# A nanobody against a PIN family toxin

Target, a PIN family toxin from a Cyclobacteriaceae toxin-antitoxin system: MKNRAFIDTNIFLDLILDRGDFGSRVQKFLESSANRQVKLFTSVSCIQTIIYVLQKSNISPKVIRETIAKINLLVHLTQTNSEDIERAIQSEFKDLEDAILYQTAISNQCAYFITRNIKDFPKNFDKISVLLPEKF

Starting nanobody: EVQLVESGGGLVQAGGSLRLSCAASGFRHFIYVDYWYRQAPGKQRVVVASIYSTGSTSYSNSVKGRFTISRDNAKNTVYLQMNSLKPEDTAVYYCARYTIRNGKTYLHWGQGTQVTVSS

Predicted structure:
């Protein structure tokens, strides 16, 4: 595992939409990751979901484009392959989308998976540290 | 809490230059857009320049090539460099910041600074 953190969709949405206290927790995570020289990763599918949610929130196309441009400067984008899908299907995850993102993070050698939904992750996964942003 | 304070306005001869400043405080947003608006006497307030949190800029046609918007992130300050000023540029200039809070958008305003361009 390399010094890499995979960031799930809702972490970006907390940051972008400044949702409650979660926005500030994500900002602190970004500062900590920079200080620790952690490379940040997310998938193209997370980007697509961010765009969808911002559109539903009536955020203008120009602001959406600039937001995606800013995220693209912060992270490396990954792709999901068929082996990631096969492992996700065979997993014990309750949420298949989370399973796919988890397998994508593993195949891209991430040591950390940053999410708000810790309880949705099976506890017997020991290949990657699944953390809240404020626990990083 | 949040505050925008403009400075740098004044009286200048046509063809001259002026630099406006907008000090921002209390803002903690990942996504924001800064604007310079102006309001000439008897007219509606209109945008003249914008700068996104990415650094991307845009300008109204009436100021393109003459005005430059910029930002110093360390000082939380937005600037408007105004060159080749014309009497038509006479207005109250306002700094504004677009933010998102709990999924909703807000536009915050400064107090304004007067720019007067004499012929």
């Amino acid at each position: 595992m390399k010094n890499r953190a995979f960031i799930d969709t809702n972490i970006f949405l907390d940051l972008i939409l400044d949702r409650g206290d979660f926005g500030s927790r994500v900002q602190k995570f970004l500062e900590s990751s920079a200080n620790r020289q952690v490379k940040l990763f997310t998938s193209v599918s997370c980007i697509q979901t961010i765009i969808y949610v911002l559109q539903k929130s009536n955020i203008s196309p120009k602001v959406i484009r600039e937001t995606i441009a800013k995220i693209n400067l912060l992270v490396h984008l990954t792709q999901t392959n068929s082996e990631d899908i096969e492992r996700a299907i065979q997993s014990e995850f309750k949420d298949l989308e989370d399973a796919i993102l988890y397998q994508t993070a593993i195949s891209n050698q991430c040591a950390y998976f940053i999410t708000r939904n810790i309880k949705d992750f099976p506890k017997n996964f020991d290949k990657i540290s699944v953390l809240l942003p404020e626990k990083f | 809490e949040v505050q925008l304070v403009e400075s740098g306005g004044g009286l200048v001869q046509a063809g001259g230059s002026l630099r406006l400043s907008c000090a921002a405080s209390g803002f903690r947003h990942f996504i924001y857009v800064d604007y310079w608006y102006r309001q000439a006497p008897g007219k509606q307030r209109v945008v003249v320049a914008s700068i996104y949190s990415t650094g991307s800029t845009s300008y109204s046609n009436s100021v393109k090539g003459r005005f430059t918007i910029s930002r110093d992130n360390a000082k939380n300050t937005v600037y408007l460099q105004m060159n080749s000023l014309k009497p038509e540029d006479t207005a109250v200039y306002y700094c504004a910041r677009y933010t998102i809070r709990n999924g909703k958008t807000y536009l915050h305003w400064g107090q304004g600074t007067q720019v007067t361009v004499s012929s």

The site is largely helical. It includes a hydrophobic patch around target Leu15, Ile16 and Leu74, a loop from Asp18 to Gly20, and a helix face bearing Lys62, Val63, Glu66 and Lys70. Of the nanobody's binding loops, CDR1 covers the patch, CDR2 meets the helix, and CDR3 reaches from target Val63 to the Asp18 loop.

All structures and outcomes here come from computation, not from laboratory measurement. Residues are numbered sequentially along each chain, without an antibody numbering scheme. Each design is made from and compared with the running best, initially the starting nanobody.

## The Asp18 loop and the hydrophobic patch

Design 1. Binder Arg101 lies against target Asp18 and forms a salt bridge with it. What does R101Y do?

Result: The mutation is predicted to diminish binding greatly, and the nanobody cannot be placed reliably on the target. Tyrosine has no positive charge to offer the aspartate, so loss of the salt bridge is a likely cause.

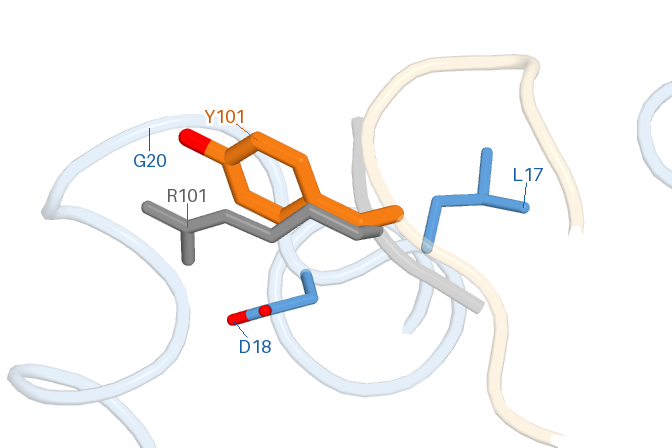
R101Y laid onto the earlier pose near target Leu17, Asp18 and Gly20, with the old side chain gray, the new one orange and target residues blue. Dashes in these pictures mark polar contacts in a single prediction; some don't hold up in repeat predictions, and the text doesn't count them.

Design 2. Binder Phe30 touches target Leu15, Ile16, Lys70 and Leu74, and its backbone hydrogen-bonds to Lys70. What happens when F30D/R101T replaces both this ring and the arginine paired with target Asp18?

Result: A much weaker binder is expected, with no dependable bound structure. Putting a charge in a hydrophobic patch and removing a salt bridge could both be costly, but their shares cannot be separated.

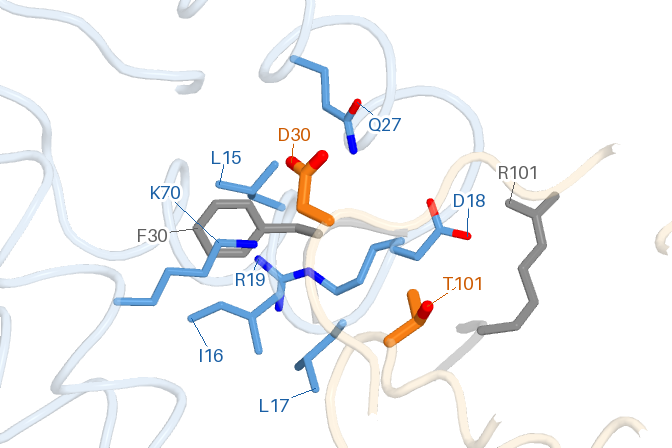
F30D/R101T laid onto the earlier pose, with target Leu15, Ile16, Asp18 and Lys70.

Design 3. Binder His29, in CDR1, rests against target Asp18. How does H29N fare?

Result: The modelled interaction gets much stronger, and this design becomes the running best. Asn29 only grazes target Asp18 and Gln27, so its contacts do not explain the gain. A smaller side chain may let neighbouring residues settle more favorably.

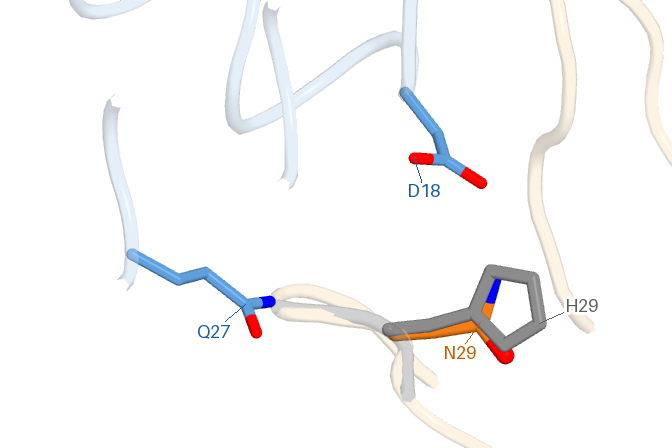
H29N beside target Asp18 and Gln27.

Design 4. Binder Phe30 occupies the hydrophobic patch, while Ser58 in CDR2 has no consistent target partner. What follows from F30W/S58D?

Result: The pair is predicted to boost binding, and both mutations join H29N in the running best. Trp30 keeps the phenylalanine's contacts and also reaches target Gln27 and Ile71, while Asp58 forms a salt bridge with target Lys62. Fuller coverage of the patch and the new charge pair are both plausible contributors, though neither is tested alone.

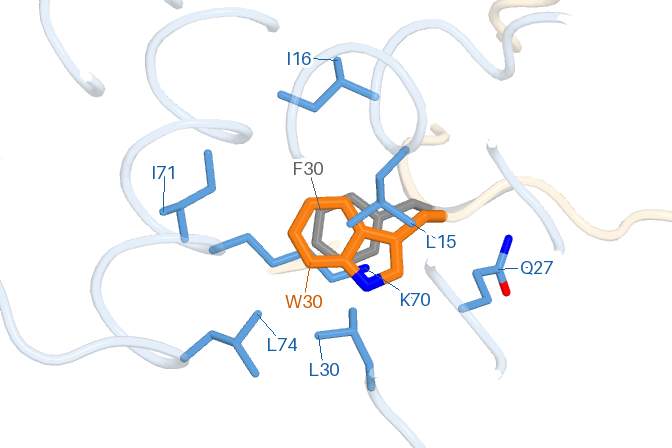
F30W among target Leu15, Ile16, Gln27, Lys70, Ile71 and Leu74.

Design 5. Binder Trp30 now spans the patch, and Tyr98 in CDR3 leans on target Val63. What is the effect of W30Y/Y98T?

Result: This design is predicted to bind far more weakly. Tyr30 retains only target Leu15 and Lys70, including the backbone hydrogen bond, and Thr98 makes no lasting contact. Both side chains are smaller and probably bury less hydrophobic surface, so either could be responsible.

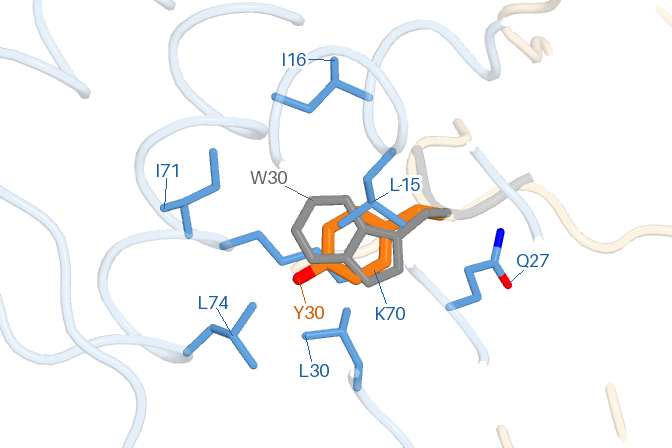
W30Y with target Leu15, Ile16, Gln27, Lys70, Ile71 and Leu74.

## The helix face and the CDR3 tip

Design 6. Binder Tyr52 lies across target Lys62 and Glu66. Binder Asn102 makes backbone-to-backbone hydrogen bonds with target Leu17 and Asp18, and also bonds to the Gly20 backbone. How does Y52F/N102G compare?

Result: The modelled interaction gets weaker. Phe52 keeps the tyrosine's partners and adds target Val63, whereas Gly102 holds only the bond to Leu17. Neighbouring binder Arg101 loses its packing against Asp18 and its bonds to the Asp18 and Gly20 backbones. This suggests a loosened CDR3 tip, although Y52F may also contribute.

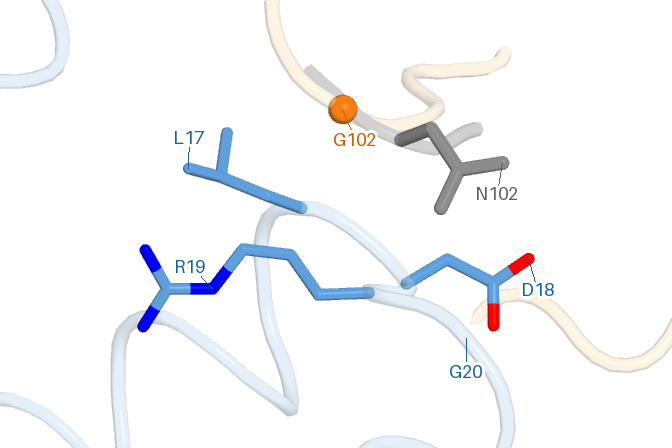
N102G beside target Leu17, Asp18, Arg19 and Gly20.

Design 7. Binder Ile31 touches target Ile16 and Thr67, and binder Ile100 touches target Leu17 and Ile59. What does I31L/I100V do?

Result: Predicted binding is about the same, and the running best stays. Leu31 meets target Val63 instead, and Val100 keeps only Leu17. Elsewhere, binder Tyr52 gains target Val63 while binder Trp30 loses target Ile71. These conservative mutations seem to exchange one set of hydrophobic contacts for a comparable one.

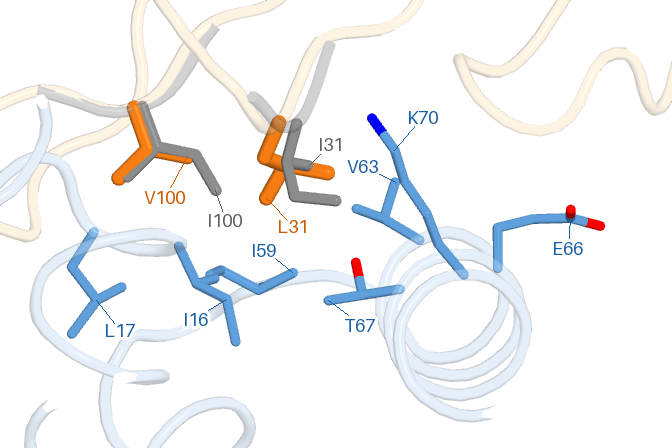
I31L/I100V with target Ile16, Leu17, Ile59, Val63 and Thr67.

Design 8. The ring of binder Tyr52 contacts oppositely charged target residues, Lys62 and Glu66. What happens with Y52E?

Result: Predicted binding falls sharply, and no trustworthy placement emerges. Glutamate could in principle pair with the lysine, but it gives up the broad ring and may be repelled by Glu66.

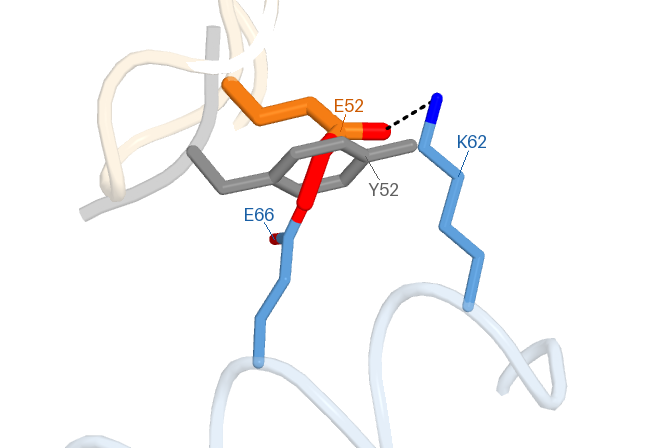
Y52E near target Lys62 and Glu66.

Design 9. Binder Asn102 hydrogen-bonds to the target backbone at Leu17, Asp18 and Gly20. How does N102L fare?

Result: This design is expected to be a far weaker binder. The nanobody shifts position, Leu102 finds no stable partner, and binder Arg101 loses its bonds to the target backbone. Leucine's side chain cannot hydrogen-bond, and it may also disfavor a turn shape that asparagine adopts readily.

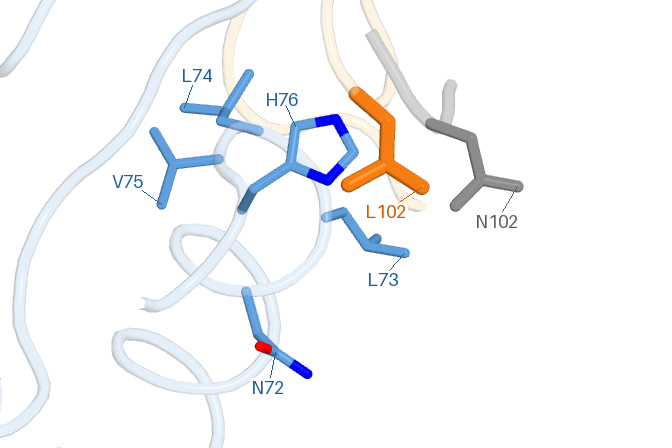
N102L, with the old binder laid onto the new pose, near target Asn72, Leu73, Leu74, Val75 and His76.

Design 10. Binder Tyr52 presents a neutral ring to target Lys62 and Glu66. What does a positive charge, Y52K, do here?

Result: The modelled interaction becomes much weaker, and the bound arrangement is uncertain. Repulsion from Lys62 is possible, but since glutamate also fares poorly, loss of the ring is the simpler explanation.

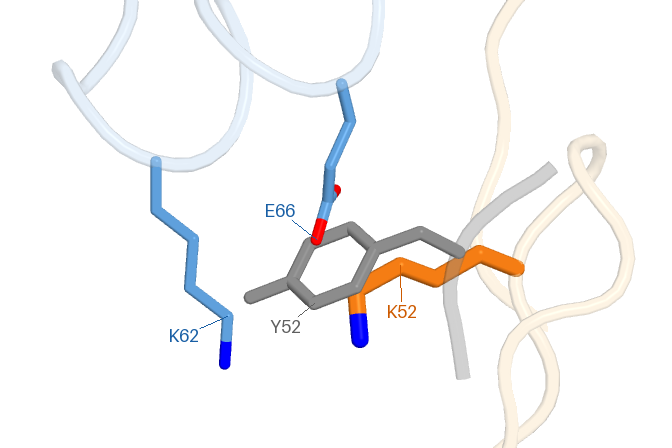
Y52K near target Lys62 and Glu66.

Design 11. Leucine is uncharged and hydrophobic. What happens when Y52L puts it in place of the binder ring facing target Lys62 and Glu66?

Result: The design is predicted to bind much more weakly. Leu52 still touches both residues, but binder Trp30, Ile31 and Tyr98 lose target Leu74, Ile16 and Val63, respectively. The ring may therefore help seat the other loops as well as making its own contacts.

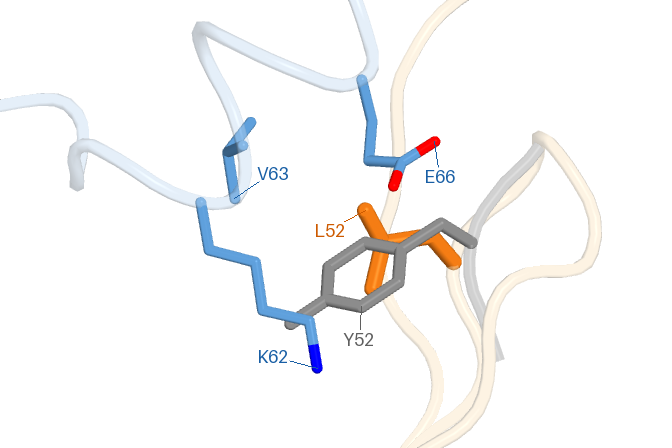
Y52L with target Lys62, Val63 and Glu66.

## Around Val63 and Lys70

Design 12. Binder Thr54 sits against target Lys70, and binder Tyr98 against target Val63. What is the effect of T54I/Y98I?

Result: Together they are predicted to diminish binding greatly, leaving no reliable complex to inspect. Isoleucine may crowd the charged surroundings of position 54, fall short of the tyrosine's reach at position 98, or both.

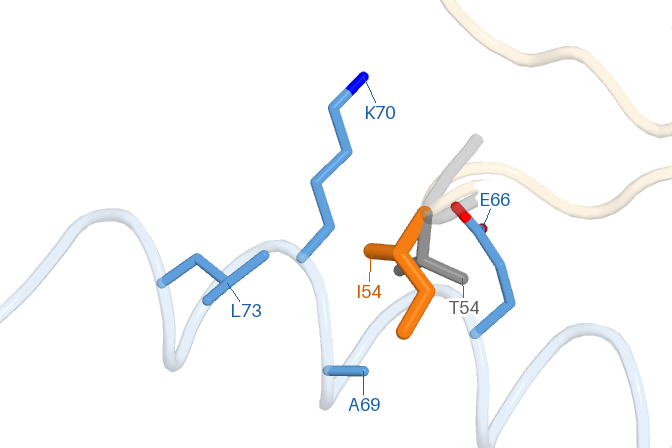
T54I laid onto the earlier pose near target Glu66, Ala69, Lys70 and Leu73.

Design 13. Y98H exchanges the binder tyrosine on target Val63 for a smaller, more polar ring. How does it compare?

Result: A weaker binder is expected. His98 does not stay in contact with the target, probably because its ring is a poorer match for valine's hydrocarbon side chain.

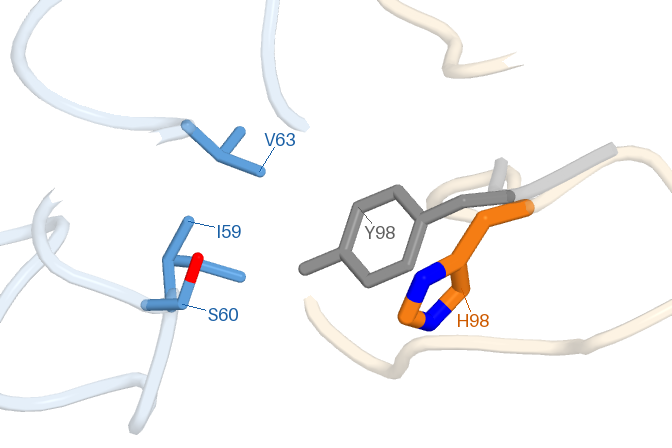
Y98H near target Ile59, Ser60 and Val63.

Design 14. Binder Val33 just brushes target Val63, and binder Ser53 has similarly light contact with target Lys70. What do the larger side chains of V33Y/S53R do?

Result: The modelled interaction gets far weaker, with no well-defined binding position. There may be too little room for the added bulk, and arginine could repel Lys70. Neither mutation can be blamed individually.

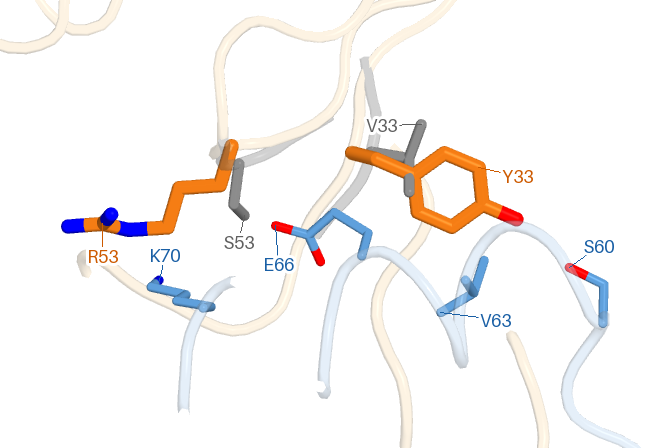
V33Y/S53R laid onto the earlier pose, with target Ser60, Val63, Glu66 and Lys70.

Design 15. Y98F removes only the hydroxyl from the binder ring that meets target Val63. What follows?

Result: Predicted binding is essentially unchanged, and the running best keeps Tyr98. Phe98 preserves the Val63 contact. Taken with the histidine result, this suggests that the six-membered hydrophobic ring matters and the hydroxyl adds little.

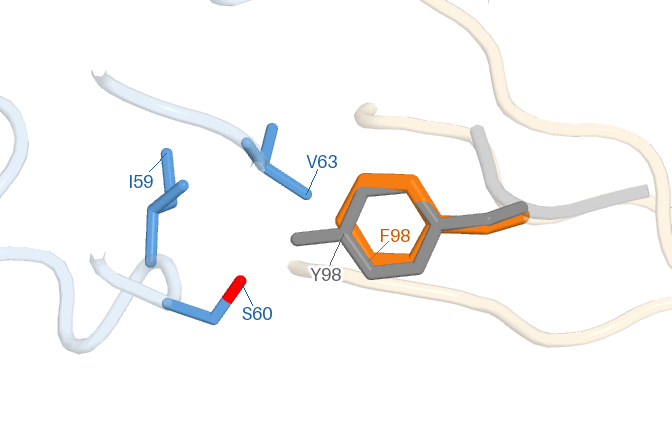
Y98F near target Ile59, Ser60 and Val63.

## The Lys62–Glu66 pair and the loop backbone

Design 16. Binder Tyr52 offers a flat face to target Lys62 and Glu66. How does a branched side chain, Y52I, fare?

Result: It is expected to make a much weaker binder. Ile52 touches the same target residues, so the contacts alone do not explain the drop. As with leucine, an aliphatic group may fit these long side chains less well than a ring does.

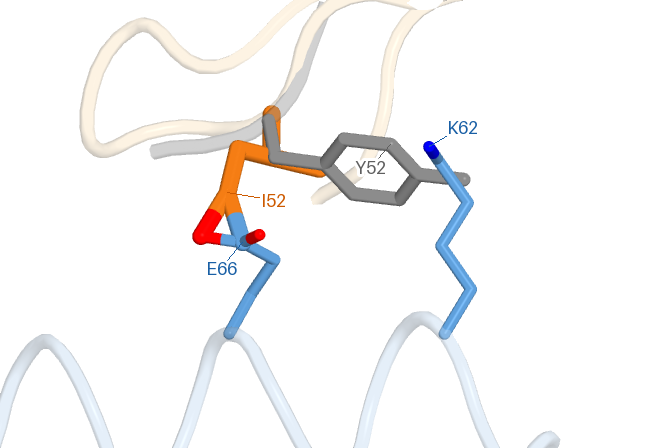
Y52I beside target Lys62 and Glu66.

Design 17. Binder Asn102 links CDR3 to the backbone of target Leu17, Asp18 and Gly20. What happens with another polar residue, N102H?

Result: This design is predicted to bind far more weakly. The nanobody moves, and His102 instead contacts target Leu73, forming a backbone-to-backbone hydrogen bond. Binder Arg101 loses its packing against Asp18 and its bonds to the target backbone. Polarity alone appears insufficient, and asparagine's compact shape and backbone preferences probably matter too.

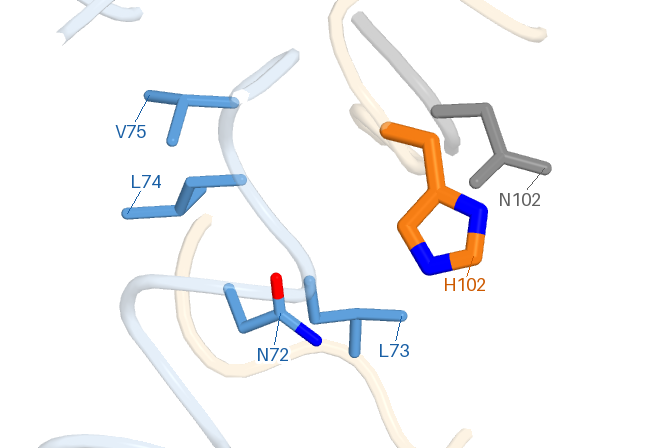
N102H, with the old binder laid onto the new pose, near target Asn72, Leu73, Leu74 and Val75.

## The whole interface

The best overall is design 4, carrying H29N/F30W/S58D. It is predicted to bind far more tightly than the starting nanobody, and its interface is modelled with confidence.

Its sequence: EVQLVESGGGLVQAGGSLRLSCAASGFRNWIYVDYWYRQAPGKQRVVVASIYSTGSTDYSNSVKGRFTISRDNAKNTVYLQMNSLKPEDTAVYYCARYTIRNGKTYLHWGQGTQVTVSS

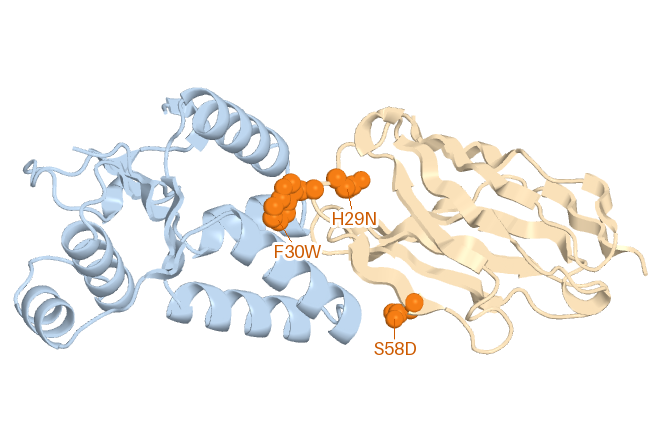
The whole complex, with the target pale blue, the binder pale orange and the H29N/F30W/S58D side chains as orange spheres.

At the target's hydrophobic patch, the predictions favor a large aromatic residue at binder position 30. Tryptophan covers the most, though its gain is shared with Asp58, which pairs with target Lys62. Next to it, asparagine is strongly preferred to histidine at position 29, and in the best design binder Arg28 forms a salt bridge with target Asp18.

Along the helix, the predictions favor rings: tyrosine at binder position 52 against target Lys62 and Glu66, and tyrosine or phenylalanine at 98 against target Val63. Phenylalanine at 52 remains unresolved because it is never tried alone. Binder positions 31 and 100 tolerate the conservative aliphatic pair tested. At the target's Asp18 loop, the favored arrangement is binder Arg101 for the salt bridge, with Asn102 and Gly103 bonding to the target backbone.

The predictions argue against charged or aliphatic residues at binder position 52, histidine at 98, leucine or histidine at 102, and removal of the charge at 101. With less certainty, because the mutations come in pairs, they also discourage shrinking position 30 or adding bulk at 33, 53 and 54.